# Designing a nanobody against a polymerase nucleotidyl transferase domain-containing protein

The target is a polymerase nucleotidyl transferase domain-containing protein, possibly just one domain of it: MNKKTTDVINRLATVIAKKYRPEKIILFGSYAYGKPDEESDIDLLIVKETNRPFFERLYEVRRIASDVRRGYPFEPVVMTPRELKERLKISDQFFEDVLTRGKVLYAR

The starting nanobody, numbered sequentially along its chain: QVQLQESGGGLVQAGGSLRLSCAGSGRTSSIAEMAWFRQAPGKEREFVSSIAFDPGYMVYRDSVKGRFTIARDNAANAVYLQMNSLKPEDTAVYYCAAQVDPSFLVYWGQGTQVTVSS

The predicted pose of the binder on its target:
């Protein structure tokens, strides 16, 4: 992964941490443990305590990120701690992989 | 898999009204929330409104609050967007989106054009 892409990912984590104030941000997918290409999404799992519905969380994070992502495709997933715990209780393989193979970019 | 079909777009004069519809087909029992987004030429796609299916919680972007109403028809696995007091600034392609539990997949419709003339 080149320096330009690494800088964008770090700036995304910084601005989201500052403006959205989540509990945790985890990089997963191609940029964390795969072979990314020009079409690869920047995939972030954002853990945020909130009572807001899914599309509102997604909208807010995308709005915060819009000036920083520099045209990179950006696919956030925003879950509450309770939602994440419920997935782990049922051994959801996707979330288990994100937590074991992902790169923690921010934790409060 | 979920497929979404928008309808109801068109040309309308400022101050007028339109009602958009979005019908879901396929594995619709897993849909937890549906939303409307819009995209004007040269701009990023922006959130308009959403409805969570249980308990029916609704969200609106500030600029449409009081003018637009989202509603769900449970029997038809459909959502509607009633758009009143339309302004030229509302001109965009309107997209329906559905979020499916327990995955993170979001399905998008093809879009329907809304044009508000002054």
């Amino acid at each position: 992964m080149n320096k330009k892409t690494t800088d964008v990912i770090n700036r995304l984590a910084t601005v989201i941490a500052k403006k959205y104030r989540p509990e945790k941000i985890i990089l997963f997918g191609s940029y964390a443990y795969g072979k990314p290409d020009e079409e690869s999404d920047i995939d972030l799992l954002i853990v945020k305590e909130t009572n807001r519905p899914f599309f509102e969380r997604l909208y807010e994070v995308r709005r915060i990120a819009s000036d920083v992502r520099r045209g990179y495709p950006f696919e956030p997933v925003v879950m509450t701690p309770r939602e994440l715990k419920e997935r782990l209780k049922i051994s959801d393989q996707f979330f288990e992989d994100v937590l074991t193979r992902g790169k923690v970019l921010y934790a409060r | 898999q979920v497929q979404l079909q928008e309808s109801g777009g068109g040309l309308v004069q400022a101050g007028g009204s339109l009602r958009l519809s979005c019908a879901g087909s396929g594995r619709t029992s897993s849909i937890a929330e549906m939303a409307w987004f819009r995209q004007a030429p040269g701009k990023e796609r922006e959130f308009v409104s959403s409805i969570a299916f249980d308990p029916g919680y609704m969200v609106y972007r500030d600029s449409v609050k009081g003018r637009f109403t989202i509603a769900r028809d449970n029997a038809a696995n459909a959502v509607y967007l009633q758009m009143n007091s339309l302004k030229p600034e509302d001109t965009a392609v309107y997209y329906c989106a559905a979020q499916v539990d327990p995955s993170f997949l979001v399905y998008w419709g093809q879009g329907t054009q809304v044009t508000v003339s002054s």

Every structure and every effect on binding here is a computer prediction, not a measurement.

## The surface facing target F55, and the CDR3 loop

Is S50N/A97S likely to hurt the interaction with the target? Yes, it probably does. In the parent, the nanobody's S50 (CDR2) and A97 (CDR3) both rest against target F55, and the variant has no reliable predicted placement. Each mutation adds bulk and polar atoms beside an aromatic ring, though their effects can't be separated.

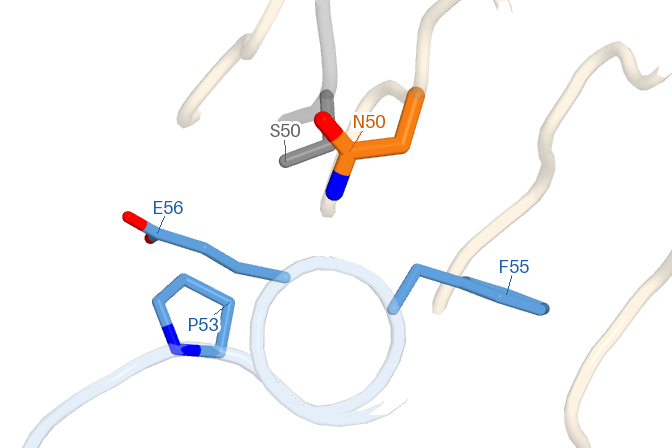
S50N near target P53, F55 and E56, with the old side chain in gray, the new one in orange and target residues in blue. Here and below, any dashes link polar atoms that lie close in one sampled model; the text goes by what most predictions agree on, which may be fewer bonds.

What is the expected outcome of V59F/F104G? Probably weaker binding. The parent's V59 (CDR2) touches target P53 and E56, while its F104 (CDR3) meets target M79 and F95. With a ring added at one site and removed at the other, the predicted pose becomes uncertain. Crowding or lost hydrophobic contact could be responsible.

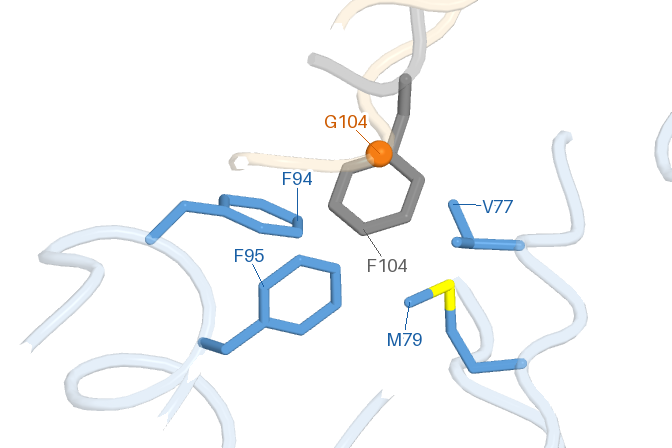
F104G near target V77, M79, F94 and F95.

If E33Y were the only difference from the parent, would binding stay the same? No, it is predicted to decrease. The nanobody's E33, in CDR1, lies against target F54 and F55 and hydrogen bonds to their backbone. These residues begin a helix, where exposed amide groups typically welcome a carboxylate. Tyrosine is a poor mimic, and no dependable pose emerges.

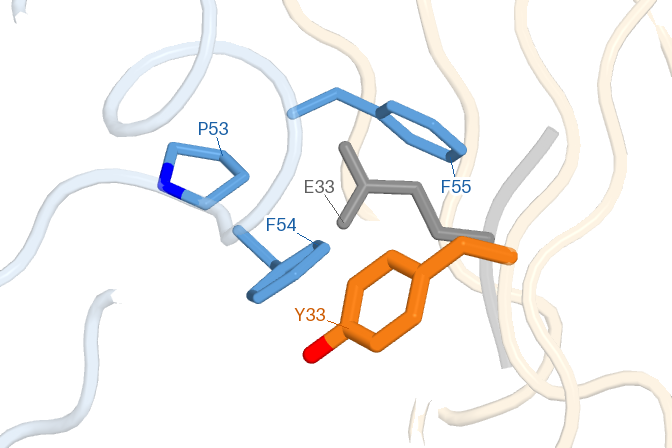
E33Y near target P53, F54 and F55.

Would A97K help or hinder the nanobody's binding? The prediction is that it hinders it. A long, charged lysine replaces the methyl group touching target F55, and the variant can't be placed with confidence. The site probably offers too little room or too little water for it.

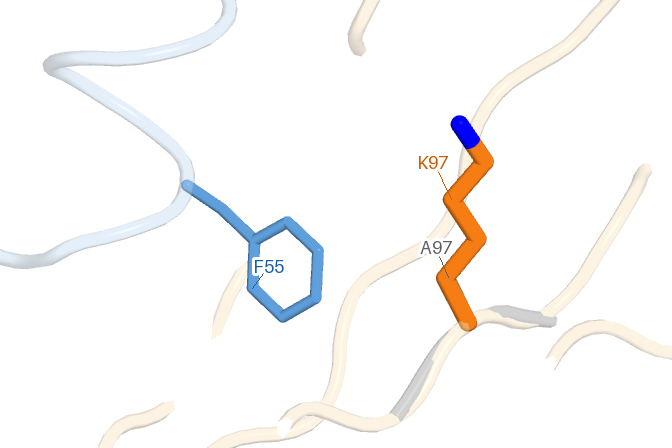
A97K beside target F55, with the variant overlaid on the parent's pose.

Is Q99L/P102G likely to harm binding? No, it should help, and this CDR3 variant becomes the parent. L99 keeps the glutamine's contacts with target F54 and F55, offering their rings a nonpolar partner. P102 leaned against target R87, whereas G102 hydrogen bonds to it through the backbone, perhaps because the loop is freer. The nanobody's Y57 also gains a hydrogen bond to target R52, and its F104 reaches target E83. Either mutation, or both, may account for the gain.

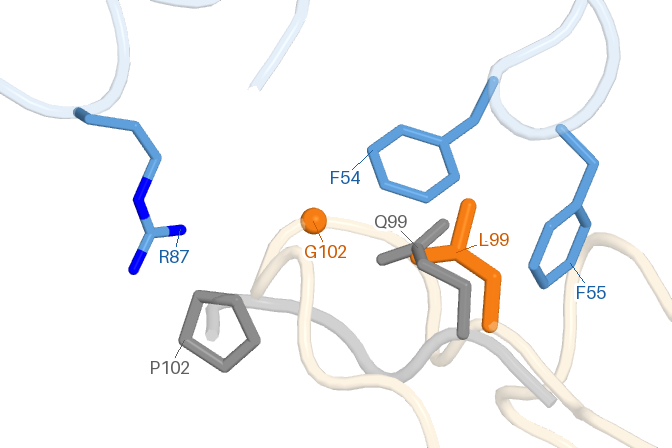
Q99L/P102G near target F54, F55 and R87.

What should we expect from A35W/A98L? Much weaker predicted binding. The nanobody's A35 (CDR1) sits against target F55, which its A98 (CDR3) only grazes. Enlarging both leaves no credible pose, plausibly because the new side chains take space that the target's ring needs.

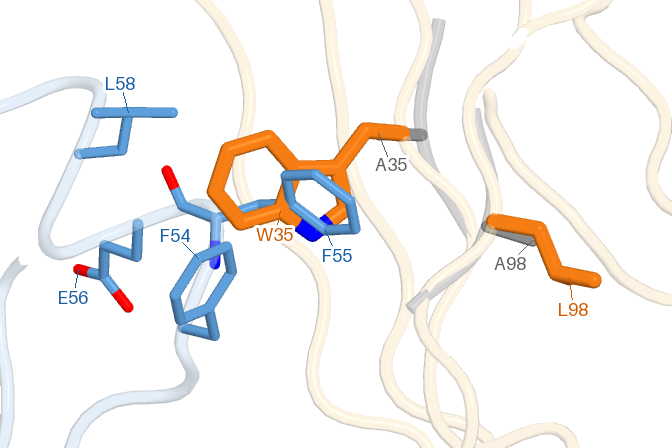
A35W/A98L near target F54, F55, E56 and L58, with the variant overlaid on the parent's pose.

With E33D as the only change, would binding hold steady? No, it would probably fall. Aspartate still touches target F55, but loses glutamate's contacts with target P53 and F54, along with the backbone hydrogen bonds. The charge is unchanged, so the missing methylene suggests that reach matters too.

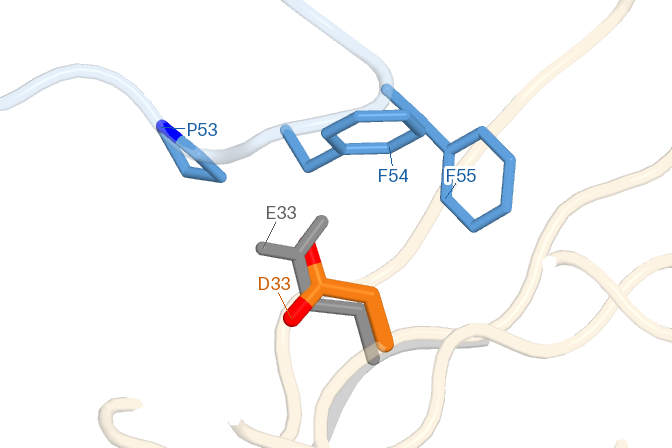
E33D near target P53, F54 and F55.

Would E33L leave the nanobody a better binder or a worse one? Far worse in the prediction, with no trustworthy pose. Leucine might seem suited to the target's proline and phenylalanines, but its side chain can't accept hydrogen bonds from the backbone of F54 and F55. Hydrophobic contact alone appears to be insufficient.

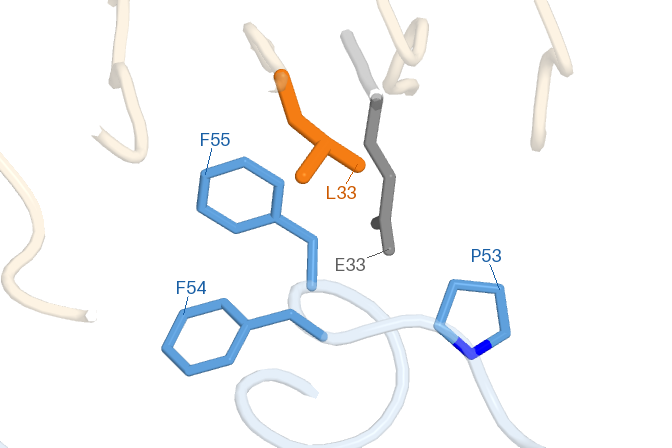
E33L near target P53, F54 and F55.

Is A35W/A98T likely to hurt the interaction? Yes, the predicted loss is large. The nanobody's alanines beside target F55 are again replaced, and again the placement is uncertain. Threonine in place of leucine at 98 brings no rescue, so the shared tryptophan is the natural suspect, although it is never tested alone.

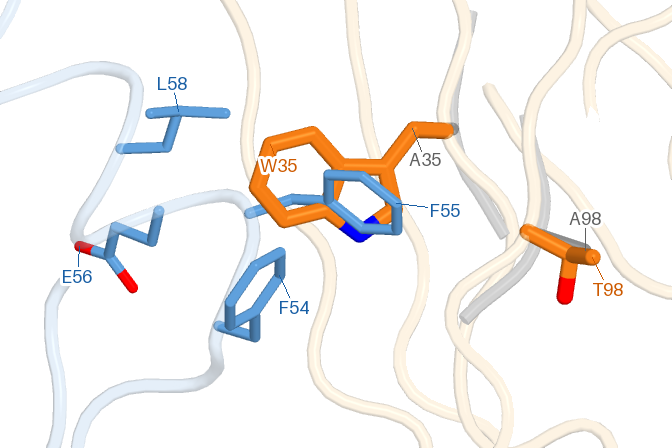
A35W/A98T near target F54, F55, E56 and L58, with the variant overlaid on the parent's pose.

What is the likely effect of S50W? Greatly diminished binding is predicted. The parent's small serine fits against target F55, while the tryptophan variant finds no convincing pose. Along with the earlier asparagine variant, this suggests that there is little spare room here.

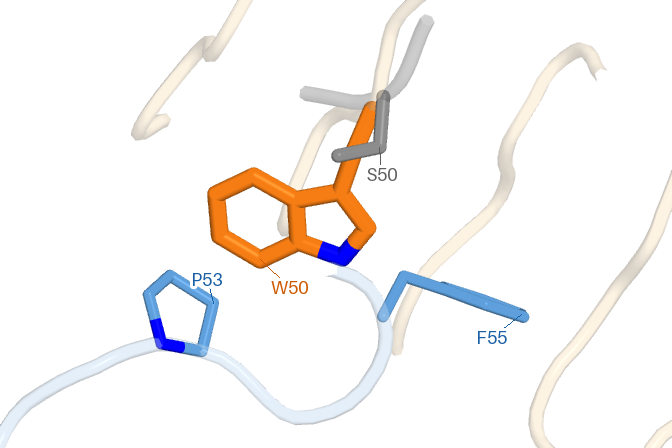
S50W near target P53 and F55.

## Around target R52 to E56

If Y57R/L99T were the only difference, would binding remain the same? Yes, roughly, according to the prediction, and the parent is retained. The nanobody's Y57 (CDR2) touches target P53 and hydrogen bonds to target R52. Arginine touches both and trades that bond for a salt bridge with target E56, while bringing its positive charge close to R52. The nanobody's T99 still meets target F54 and F55. Both mutations could be neutral, or they could cancel.

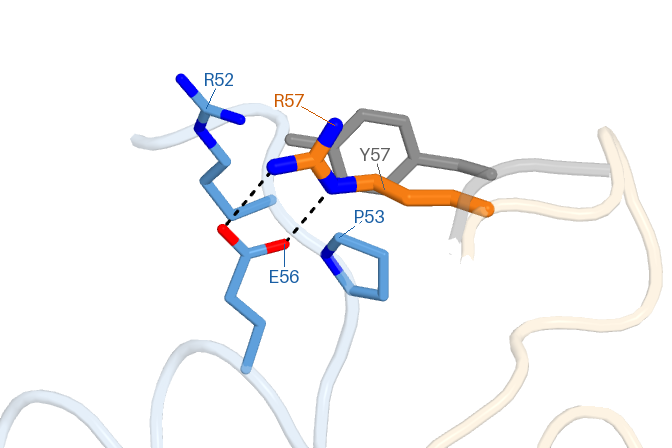
Y57R near target R52, P53 and E56.

Would E33I/S103T tighten or loosen the nanobody's hold on the target? It is predicted to loosen it greatly, and the pose is unreliable. The nanobody's S103 (CDR3) only brushes target R87, whereas isoleucine at 33 gives up the hydrogen bonds to the target's F54 and F55 backbone. The other results at 33 make that the likelier cause, without clearing S103T.

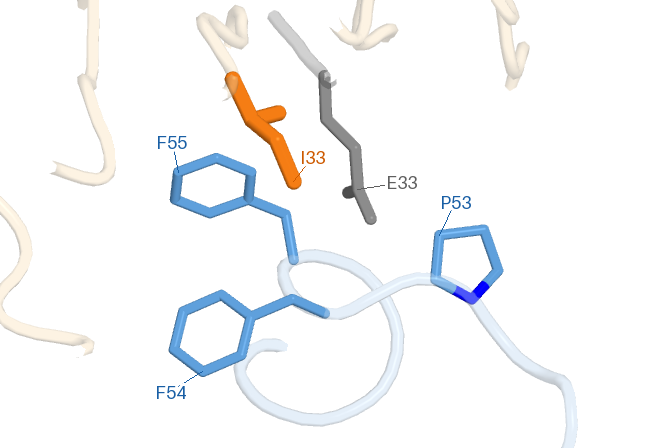
E33I near target P53, F54 and F55.

Is Y57R on its own likely to weaken binding? No, it should strengthen it, and this variant becomes the parent. Arginine again lies along target R52 and P53 and pairs with target E56. That salt bridge seems to outweigh the lost hydrogen bond and the nearby positive charge. The comparison also implies that L99T offset the gain earlier, perhaps because threonine covers the target's phenylalanines less well than leucine.

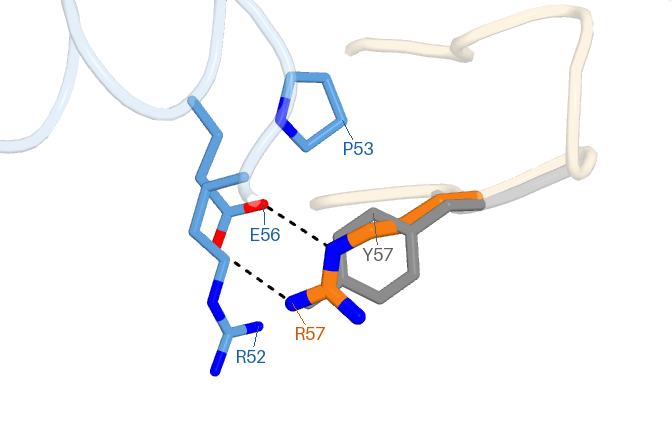
Y57R near target R52, P53 and E56.

## The patch around target F94 and F95

What is the expected outcome of F104H? A large predicted improvement, making this variant the new parent. By this stage the nanobody's F104 contacts target F54, M79, E83 and R87. Histidine keeps F54 but shifts to target V77, F94 and F95. The nanobody's S103 settles against target R87, while its G102 loses the hydrogen bond to that residue. The smaller ring may nestle more easily into this largely aromatic patch, though the contacts don't show why a more polar one does so well.

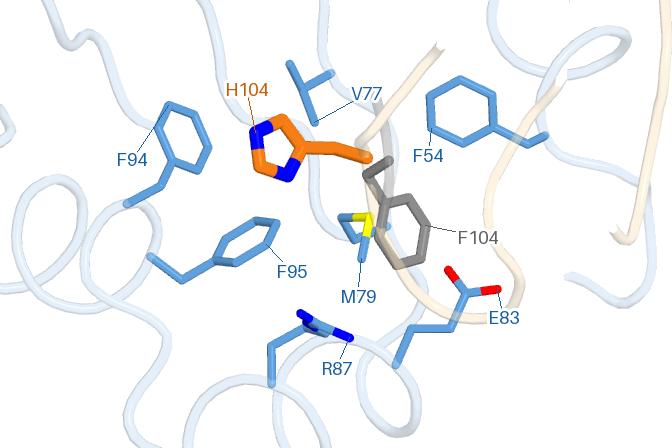
F104H near target F54, V77, M79, E83, R87, F94 and F95.

## CDR2 and CDR1 beside target P53 and F55

If A52V were the only change, would binding be unaffected? No, it is predicted to drop sharply. Both alanine and valine at this CDR2 position touch target P53, but the variant loses contacts farther away: nanobody S103 with target R87, and nanobody H104 with target F54. Its framework residue E44 makes added contact with target R69. Valine's extra methyl groups may nudge the whole nanobody out of position.

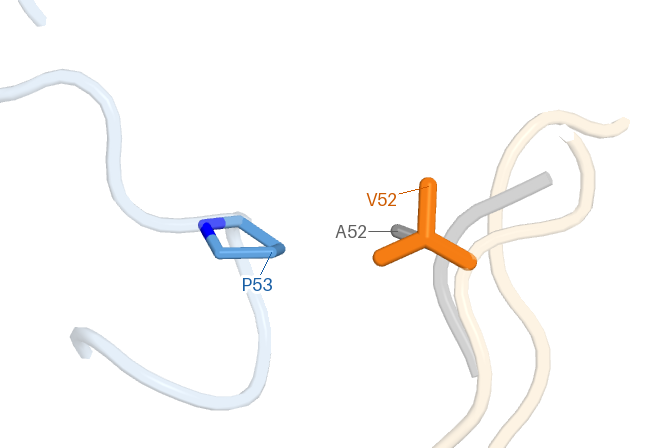
A52V beside target P53.

Would A52V/R57I bind more or less strongly than the parent? Far less strongly, by prediction. Both new side chains touch target P53, but isoleucine gives up arginine's contact with target R52 and its salt bridge to target E56. Nanobody S103 again leaves target R87. Added contacts from framework E44 and F47, to target R69 and F55 respectively, don't compensate. Since A52V alone is so costly, the share due to R57I is unclear.

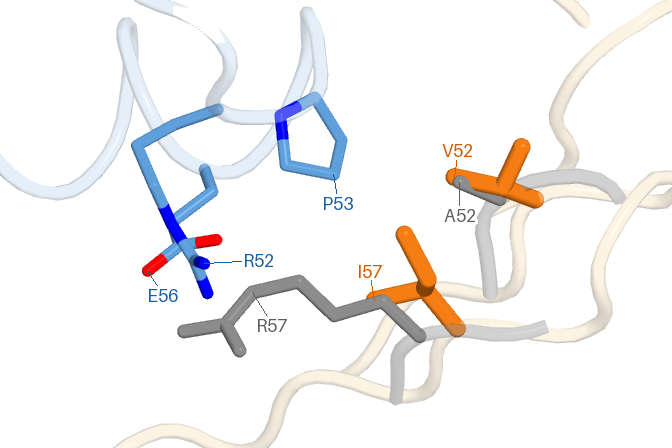
A52V/R57I near target R52, P53 and E56.

Is M34R/A52V likely to damage the interaction? Yes, severely, the prediction says. Nanobody position 34 (CDR1) only skims target F55 with either side chain. V52 still touches target P53, and the signs of a shift return: nanobody E44 presses against target R69, while R57 loses target R52 and H104 loses target F54. The valine is probably enough to explain this.

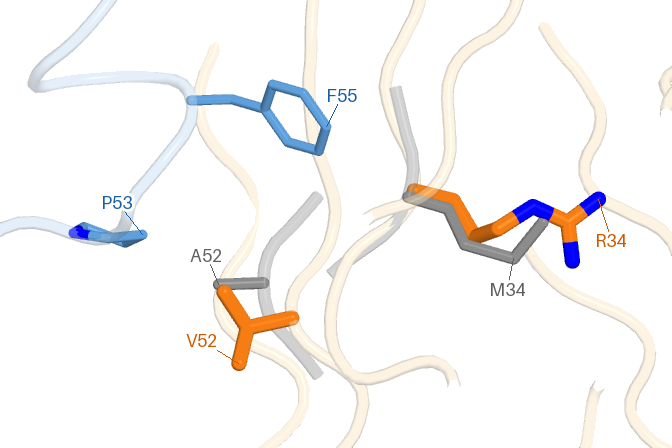
M34R/A52V near target P53 and F55.

What should we expect from M34R/M58T? Probably about the same binding, so the parent stays. The nanobody's R34 is as marginal to target F55 as its methionine was, and CDR2 position 58 makes no consistent target contact before or after. This supports A52V as the source of the previous variant's loss.

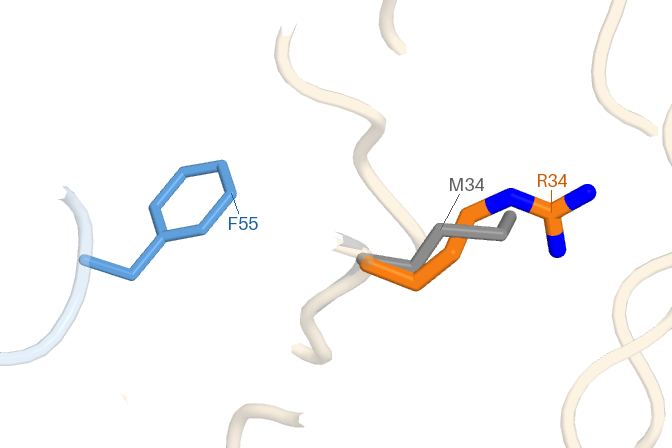
M34R beside target F55.

## What this target wants from a binder

The best design carries Y57R/Q99L/P102G/F104H. It is predicted to bind far better than the starting nanobody, with a confidently modelled interface: QVQLQESGGGLVQAGGSLRLSCAGSGRTSSIAEMAWFRQAPGKEREFVSSIAFDPGRMVYRDSVKGRFTIARDNAANAVYLQMNSLKPEDTAVYYCAALVDGSHLVYWGQGTQVTVSS

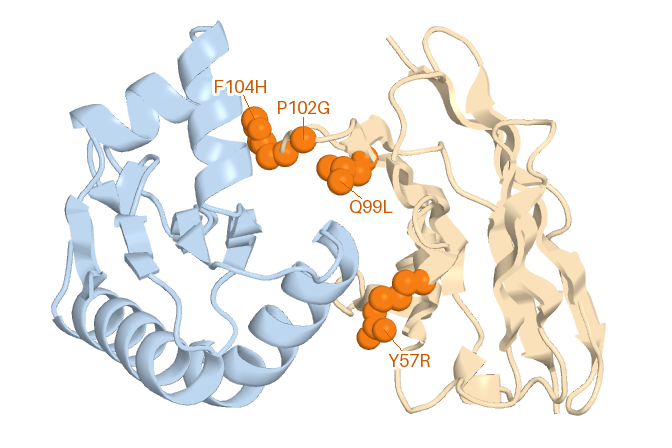
The final complex, with the target in pale blue, the nanobody in pale orange and the side chains that differ from the start as orange spheres.

The predictions favor a close fit around target F55, lined by the nanobody's small A35, S50 and A97 and its hydrophobic F37, L99 and V106. They favor glutamate at nanobody position 33, with both the reach and the chemistry to hydrogen bond to the backbone of target F54 and F55.

Next to target P53, they favor alanine at nanobody position 52 and an arginine at 57 that pairs with target E56. In CDR3, leucine is preferred to threonine at 99, and histidine to phenylalanine at 104, where it meets target F54, V77, F94 and F95. The framework adds a salt bridge from E44 to target R69 and contacts from F47, R61 and D62 to target Y59, though no variant tests these.

The predictions argue against replacing the nanobody's E33, even with aspartate, and against adding bulk at its positions 50, 52, 97 and probably 35. Even one step from alanine to valine can be too much.